The target was a bacterial DUF1844 domain-containing protein.

Target sequence: MTNDKEKEQVEEAYQGASKDALRSIDFPTFILSLASSAQIHLGIVPNPSTGKKEKNNDLARQTIDVISLLEEKTKGNLNKDEEKFLSEILYNLRMIFVEATKSSS

Starting minibinder: SPALVAKSYRFFLKQVRFILKRKLKKADTPAEKKHAADVLFFQTLQLALGYGVTEDEYRATFQKMTDEILAEM

Predicted structure:
């Protein structure tokens, strides 16, 4: 087991490596990036690595379910605006999932 | 489907607007507000491009959102 001194040294090194505005990422912005990932897996948004739209409905569902897990684990720790934001994202992603996975797609 | 992509982009913009409003309200000075908006723009640009819009189109839309929010404050 790593001792407490070693953990503290790692944390200090990690904090020292980043001093810019990217440290300002917040929970809604993080959720937005996950929502985008789900849409990549649904073929709505091209895969940035290949430049092509590629469907993987299982990964899309898994990504949406990760967002659901985050909603559950943050319950009681979000303000009203954050709760509404997260609820609306899940509703819309599930609607997009259903529409994107119909047989015509 | 182009209709689904367009619908998804409109939803993406609503989410960006929510985040932008939150960040602009937290910033104290005009310089801090500009910085917060610039950071969010760059954090969301590649996501926006995925919907098929150009950087110039997204920048104009983002600036319009910023101006509207500031006018509401």

All structures and all effects on binding described here were inferred from computer predictions, and none was measured.

## Variant 1: positions 4 and 43

Replacing binder Leu4 with Met and Gln43 with Tyr left a predicted binder as good as the starting design. Met4 kept leucine's contacts with target Ile44 and Glu99 but lost Ala100. Tyr43 rested against target Thr29, which glutamine had only grazed. The starting sequence remained the working design.

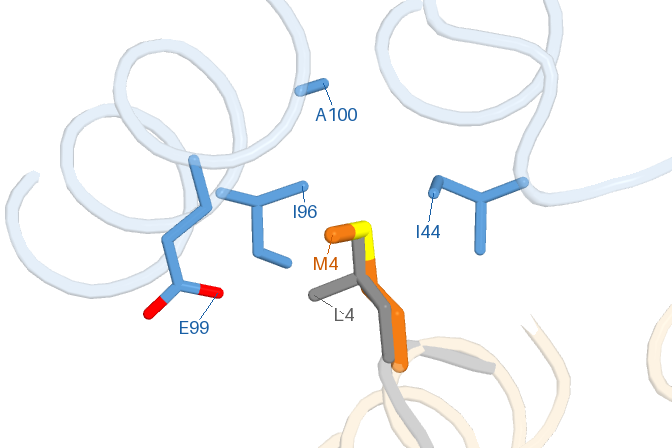
Leu4 to Met near target Ile44, Glu99 and Ala100, with the old side chain gray, the new one orange and target residues blue. Each close-up shows one of several predicted models, with close polar atoms joined by dashes; the text goes by what most predictions agree on, which may be fewer bonds.

## Variant 2: position 11

The binder with Phe11 to Trp was expected to bind less avidly than the working design. On the first helix, Phe11 lay against target Ile89 and Asn92. Tryptophan kept both, reached Ala35 and Gln39, and hydrogen-bonded to Asn92. However, binder Leu4 lost target Glu99 and Ala100, so the larger ring may have unsettled the helix.

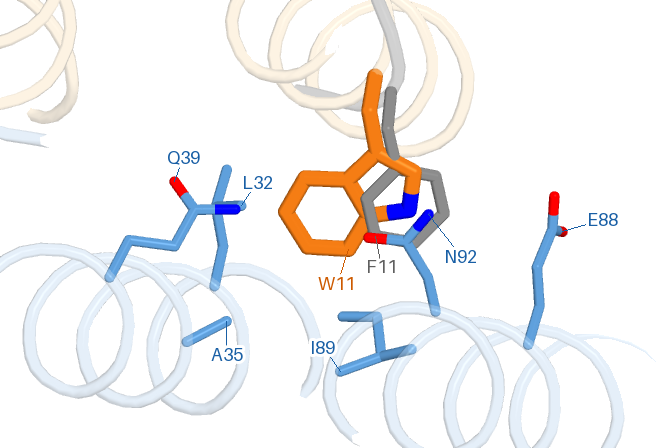
Phe11 to Trp, with target Ala35, Gln39, Ile89 and Asn92.

## Variant 3: position 15

For Gln15 to Met, the prediction was much better binding. Glutamine had held a polar amide among target Leu32, Phe85 and Ile89. Methionine kept these neighbors and added Ala35, and its nonpolar chain probably suited the oily patch better. Binder Phe11 also gained target Leu93 and Ile96, although binder Ile19 lost Phe85. This became the working design.

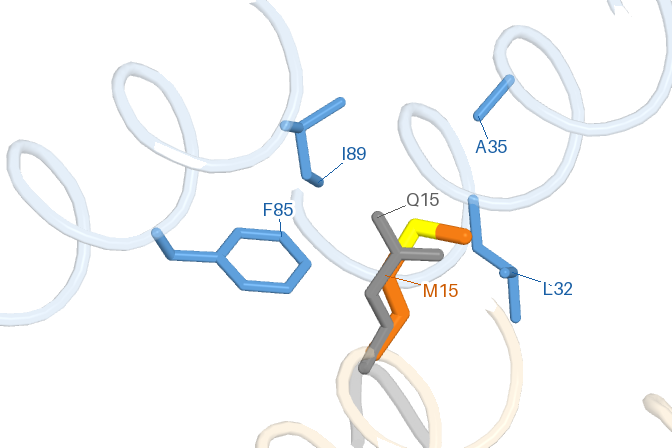
Gln15 to Met among target Leu32, Ala35, Phe85 and Ile89.

## Variant 4: position 18

With Phe18 to Tyr, predicted binding stayed about level. The ring still met target Pro28, Asp81 and Phe85, though no longer Glu82. The added hydroxyl brought no evident benefit, and Phe18 was retained.

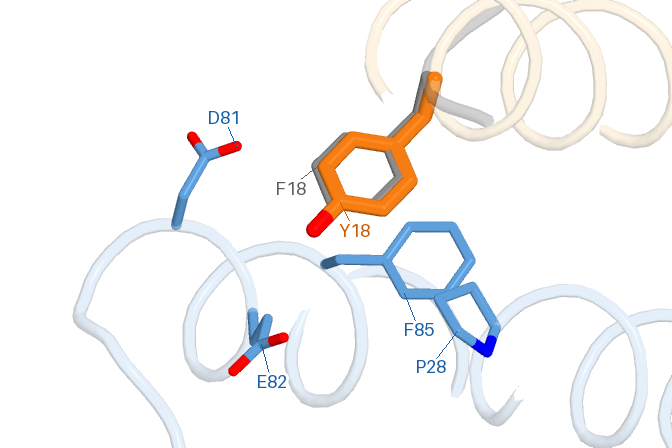
Phe18 to Tyr beside target Pro28, Asp81, Glu82 and Phe85.

## Variant 5: positions 5 and 47

After Val5 to Leu and Leu47 to Tyr, modelled binding improved. Leu5 settled against target Ile44, which the shorter valine had only brushed. On the second helix, Tyr47 covered target Leu32 and Ser33 as well as Ser36, leucine's original partner. Both larger side chains plausibly buried more surface, but their contributions could not be separated. Both entered the working design.

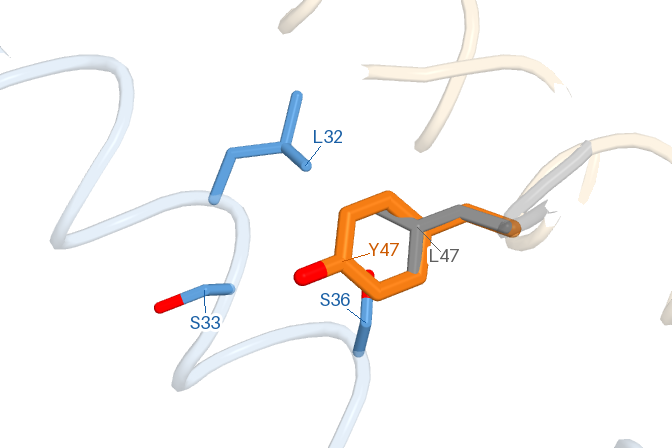
Leu47 to Tyr, with target Leu32, Ser33 and Ser36.

## Variant 6: position 28

Asp28 to Lys appeared neutral in the prediction. Neither side chain made lasting contact with the target from this binder loop, which probably explained why reversing the charge mattered so little. Asp28 stayed.

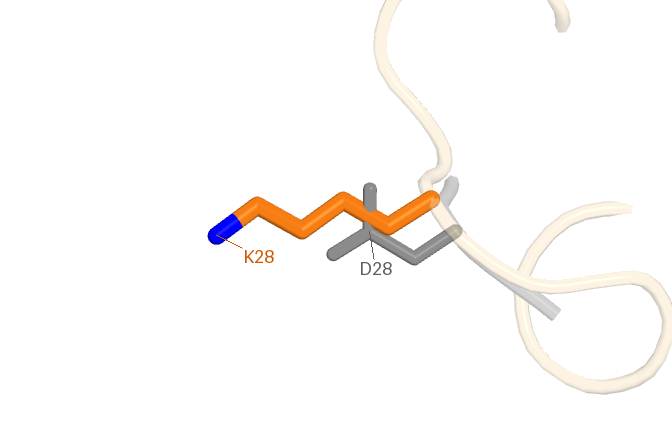
Asp28 to Lys, with no target residue close enough to be drawn.

## Variant 7: position 18

Phe18 to Tyr, now made alongside Leu5 and Tyr47, left a predicted binder on a par with the working design. Either ring touched target Pro28, Asp81 and Phe85, suggesting again that the hydroxyl added little. It was not adopted.

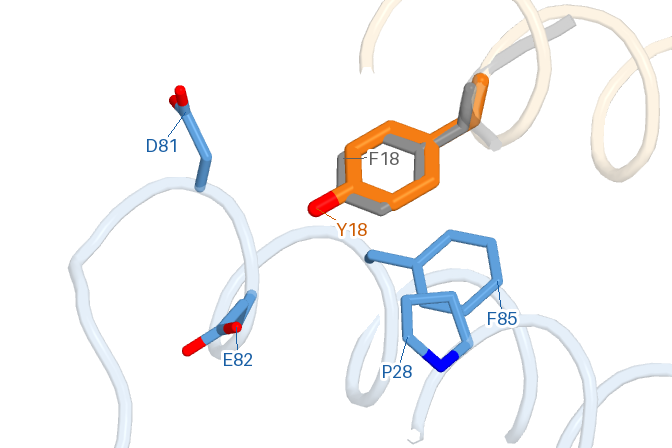
Phe18 to Tyr, with target Pro28, Asp81, Glu82 and Phe85.

## Variant 8: position 23

The binder with Lys23 to Arg was expected to bind more avidly than the working design. Lysine, on the first helix, had formed a salt bridge with target Asp26. Arginine preserved it and added a hydrogen bond to target Thr29. Its broad guanidinium group can serve several partners at once, a likely source of the gain. Arg23 was carried forward.

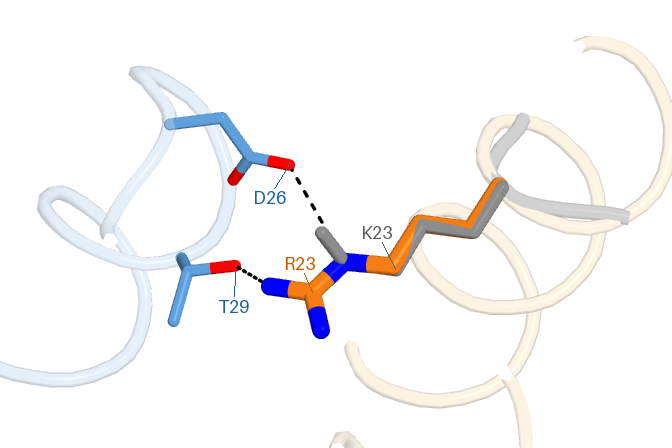
Lys23 to Arg beside target Asp26 and Thr29.

## Variant 9: position 42

For Phe42 to Asp, the prediction was essentially no change. Exchanging an aromatic ring for an acid is chemically drastic, but this second-helix position had no persistent target partner before or after. Phe42 was kept.

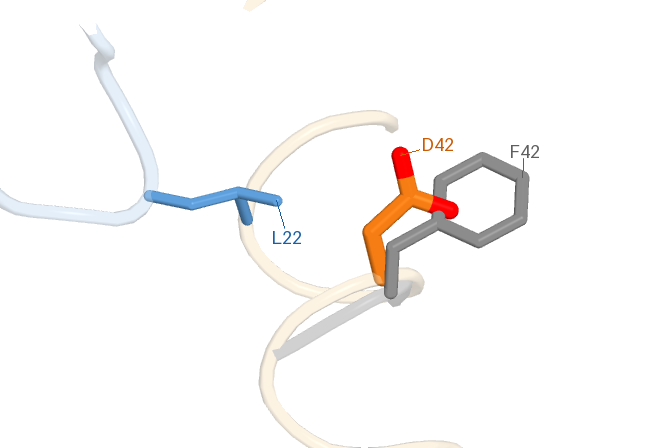
Phe42 to Asp, with target Leu22 nearby.

## Variant 10: positions 47 and 51

With Tyr47 to Leu and Tyr51 to Arg, predicted binding fell sharply. Leu47 gave up target Leu32 and Ser33, keeping only Ser36. Arg51 stayed against target Val45, but hydrogen-bonded to Ser36 where tyrosine had bonded to Gln39, which now paired with binder Ser8. Losing both rings from the second helix probably weakened its packing, though neither replacement could be blamed alone. Both tyrosines stayed.

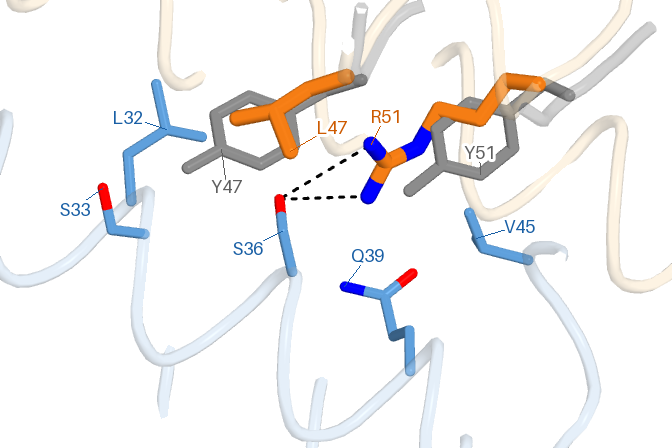
Tyr47 to Leu and Tyr51 to Arg, with target Leu32, Ser33, Ser36, Gln39 and Val45.

## Variant 11: position 4

After Leu4 to Lys, modelled binding was reduced. Leucine had nestled against target Ile44, Glu99 and Ala100, whereas lysine only skimmed Glu99. Binder Lys7 also lost its salt bridge to Glu99, although binder Ser8 gained a hydrogen bond to target Gln39. Despite the nearby acid, this site seemed to prefer nonpolar bulk to positive charge.

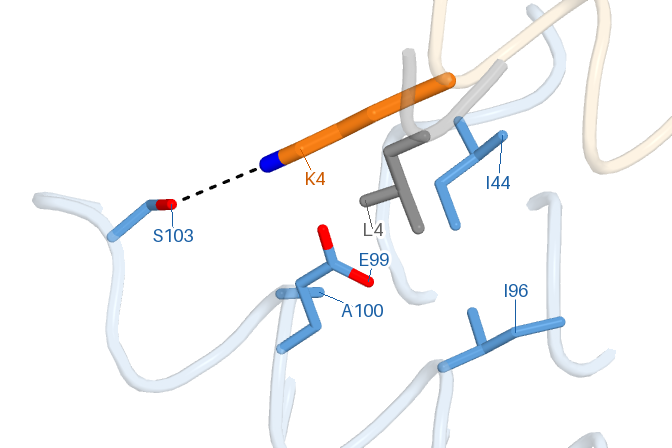
Leu4 to Lys near target Ile44, Glu99 and Ala100.

## Variant 12: positions 15 and 18

Met15 to Phe together with Phe18 to Met appeared to compromise predicted binding severely. Phe15 kept target Phe85 and Ile89 but left Leu32 and Ala35 for Glu88 and Asn92. Met18 retained only Phe85, losing Pro28 and Asp81.

Binder Phe11, Ile19 and Arg22 lost target Leu93, Thr29 and Pro28, respectively. Ile19 regained Phe85 and binder Lys14 formed a salt bridge with target Glu88, apparently without compensating. The pattern suggested a shifted first helix, for which either replacement could have been responsible.

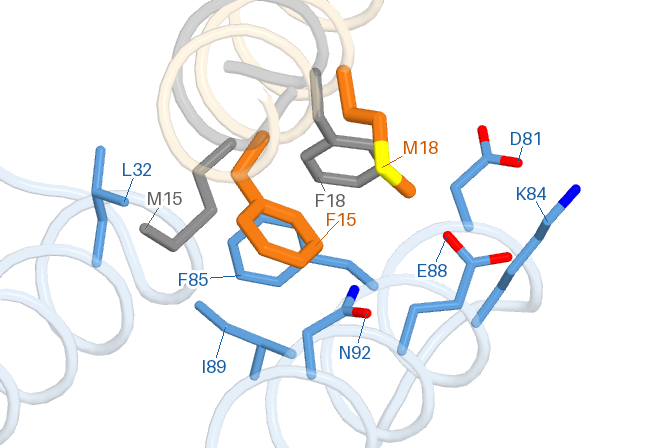
Met15 to Phe and Phe18 to Met, with target Leu32, Asp81, Phe85, Glu88, Ile89 and Asn92.

## Variant 13: position 15

Met15 to Ile left an equally good binder, as far as the prediction could tell. Isoleucine touched target Leu32, Phe85 and Ile89 but missed Ala35. Glutamine had touched the same residues, so methionine's earlier advantage probably came from nonpolar character more than from reaching Ala35. Met15 remained.

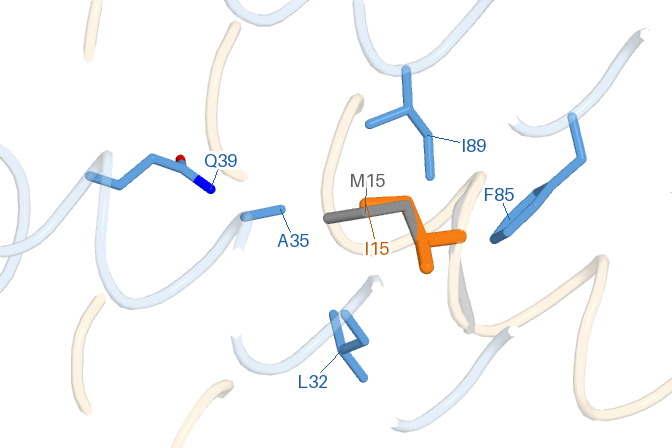
Met15 to Ile among target Leu32, Ala35, Phe85 and Ile89.

## Variant 14: position 39

The binder with Val39 to Met was expected to bind about as avidly as the working design. From the second helix, both side chains leaned on target Leu22, and the extra length found no new partner. Val39 stayed.

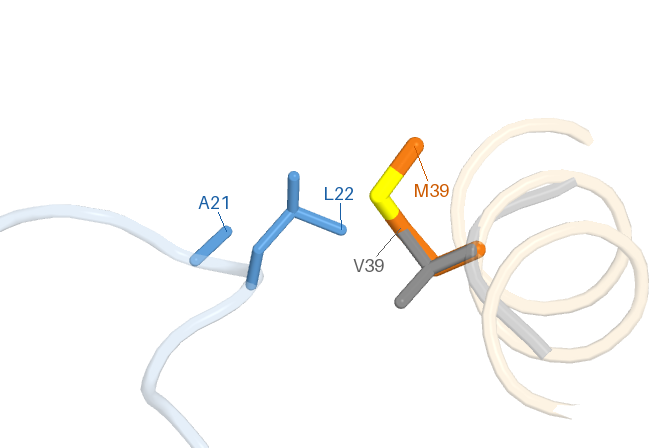
Val39 to Met beside target Ala21 and Leu22.

## Variant 15: position 11

For Phe11 to Leu, the prediction was little or no change. Leucine kept target Asn92 and Leu93 but gave up Gln39, Ile89 and Ile96. Binder Lys7 moved against Ile96 and binder Tyr51 against Gln39, perhaps making up the difference. The working design kept Phe11.

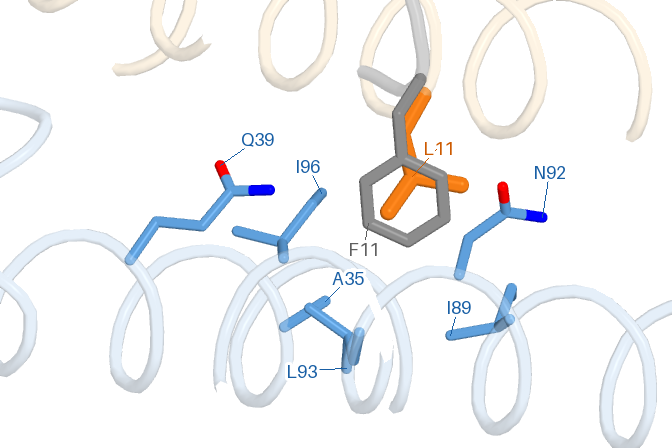
Phe11 to Leu, with target Gln39, Ile89, Asn92, Leu93 and Ile96.

## Variant 16: position 51

With Tyr51 to Lys, predicted binding went down. Lysine preserved both the hydrogen bond to target Gln39 and the contact with Val45, while binder Ser8 and Phe18 gained target Gln39 and Glu82, respectively. The contacts therefore did not explain the decline. A rigid, uncharged ring may simply have suited this spot better than a flexible cation.

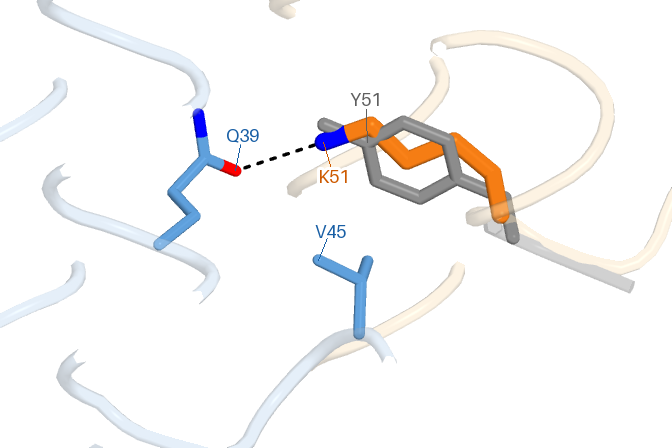
Tyr51 to Lys beside target Gln39 and Val45.

## Variant 17: positions 4 and 22

After Leu4 to Thr and Arg22 to Lys, modelled binding weakened. The small, polar threonine lost hold of target Ile44, Glu99 and Ala100. Lys22 kept the contact with target Pro28 and the salt bridge to Glu82, but no longer lay closely along Glu82, which binder Phe18 now touched. The loss at position 4 echoed Leu4 to Lys, although Lys22 may have contributed.

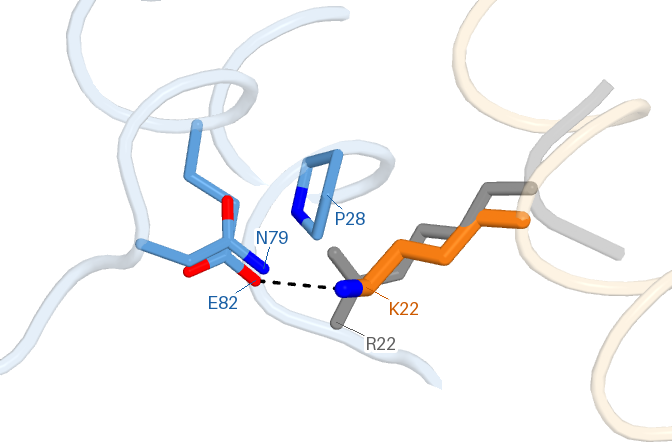
Arg22 to Lys, with target Pro28, Asn79 and Glu82.

## Variant 18: position 18

Phe18 to Ile appeared to compromise predicted binding. Isoleucine touched target Phe85 but not Pro28 or Asp81, and binder Tyr47 lost target Leu32. Since tyrosine had been tolerated, the reach of an aromatic ring seemed to matter here, beyond hydrophobicity alone.

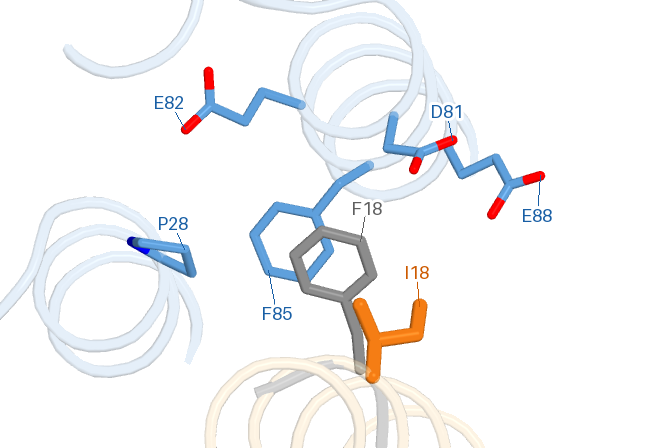
Phe18 to Ile, with target Pro28, Asp81 and Phe85.

## The final design

The best design overall was variant 8, which carried Val5 to Leu, Gln15 to Met, Lys23 to Arg and Leu47 to Tyr. It was predicted to bind far better than the starting design, and its interface was modelled with confidence.

Final minibinder: SPALLAKSYRFFLKMVRFILKRRLKKADTPAEKKHAADVLFFQTLQYALGYGVTEDEYRATFQKMTDEILAEM

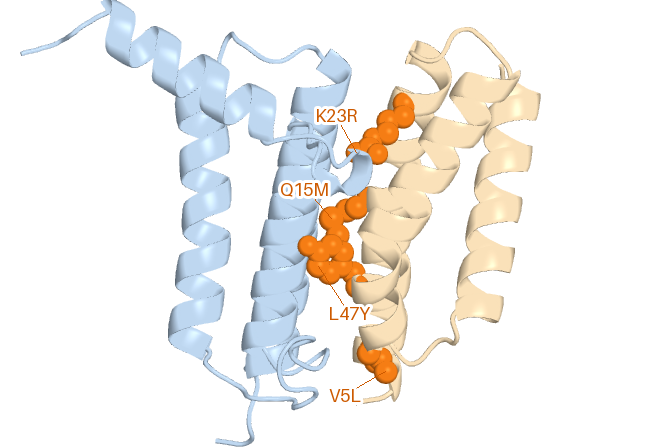
The final complex, with the target pale blue, the binder pale orange and side chains that differ from the start as orange spheres.

The predictions favored a nonpolar face on the binder's first helix. Position 15 did best with Met or Ile against target Leu32, Phe85 and Ile89. Position 18 called for Phe or Tyr spanning target Pro28, Asp81 and Phe85, and position 11 accepted Phe or Leu near target Asn92 and Leu93. Position 4 suited Leu, and probably Met, against target Ile44.

Around this face, binder Lys7, Arg22 and Arg23 paired with target Glu99, Glu82 and Asp26, with arginine preferred over lysine at 23. On the second helix, the predictions favored Tyr51 beside target Gln39 and Val45. Tyr47 over target Leu32, Ser33 and Ser36 was favored in combination with Leu5. Replacements at binder positions 28, 39 and 42 made little difference.

The predictions argued against Trp at 11, Ile at 18, and Lys at 4 or 51. They also disfavored Thr4 with Lys22 and, most strongly, Phe15 with Met18 or Leu47 with Arg51.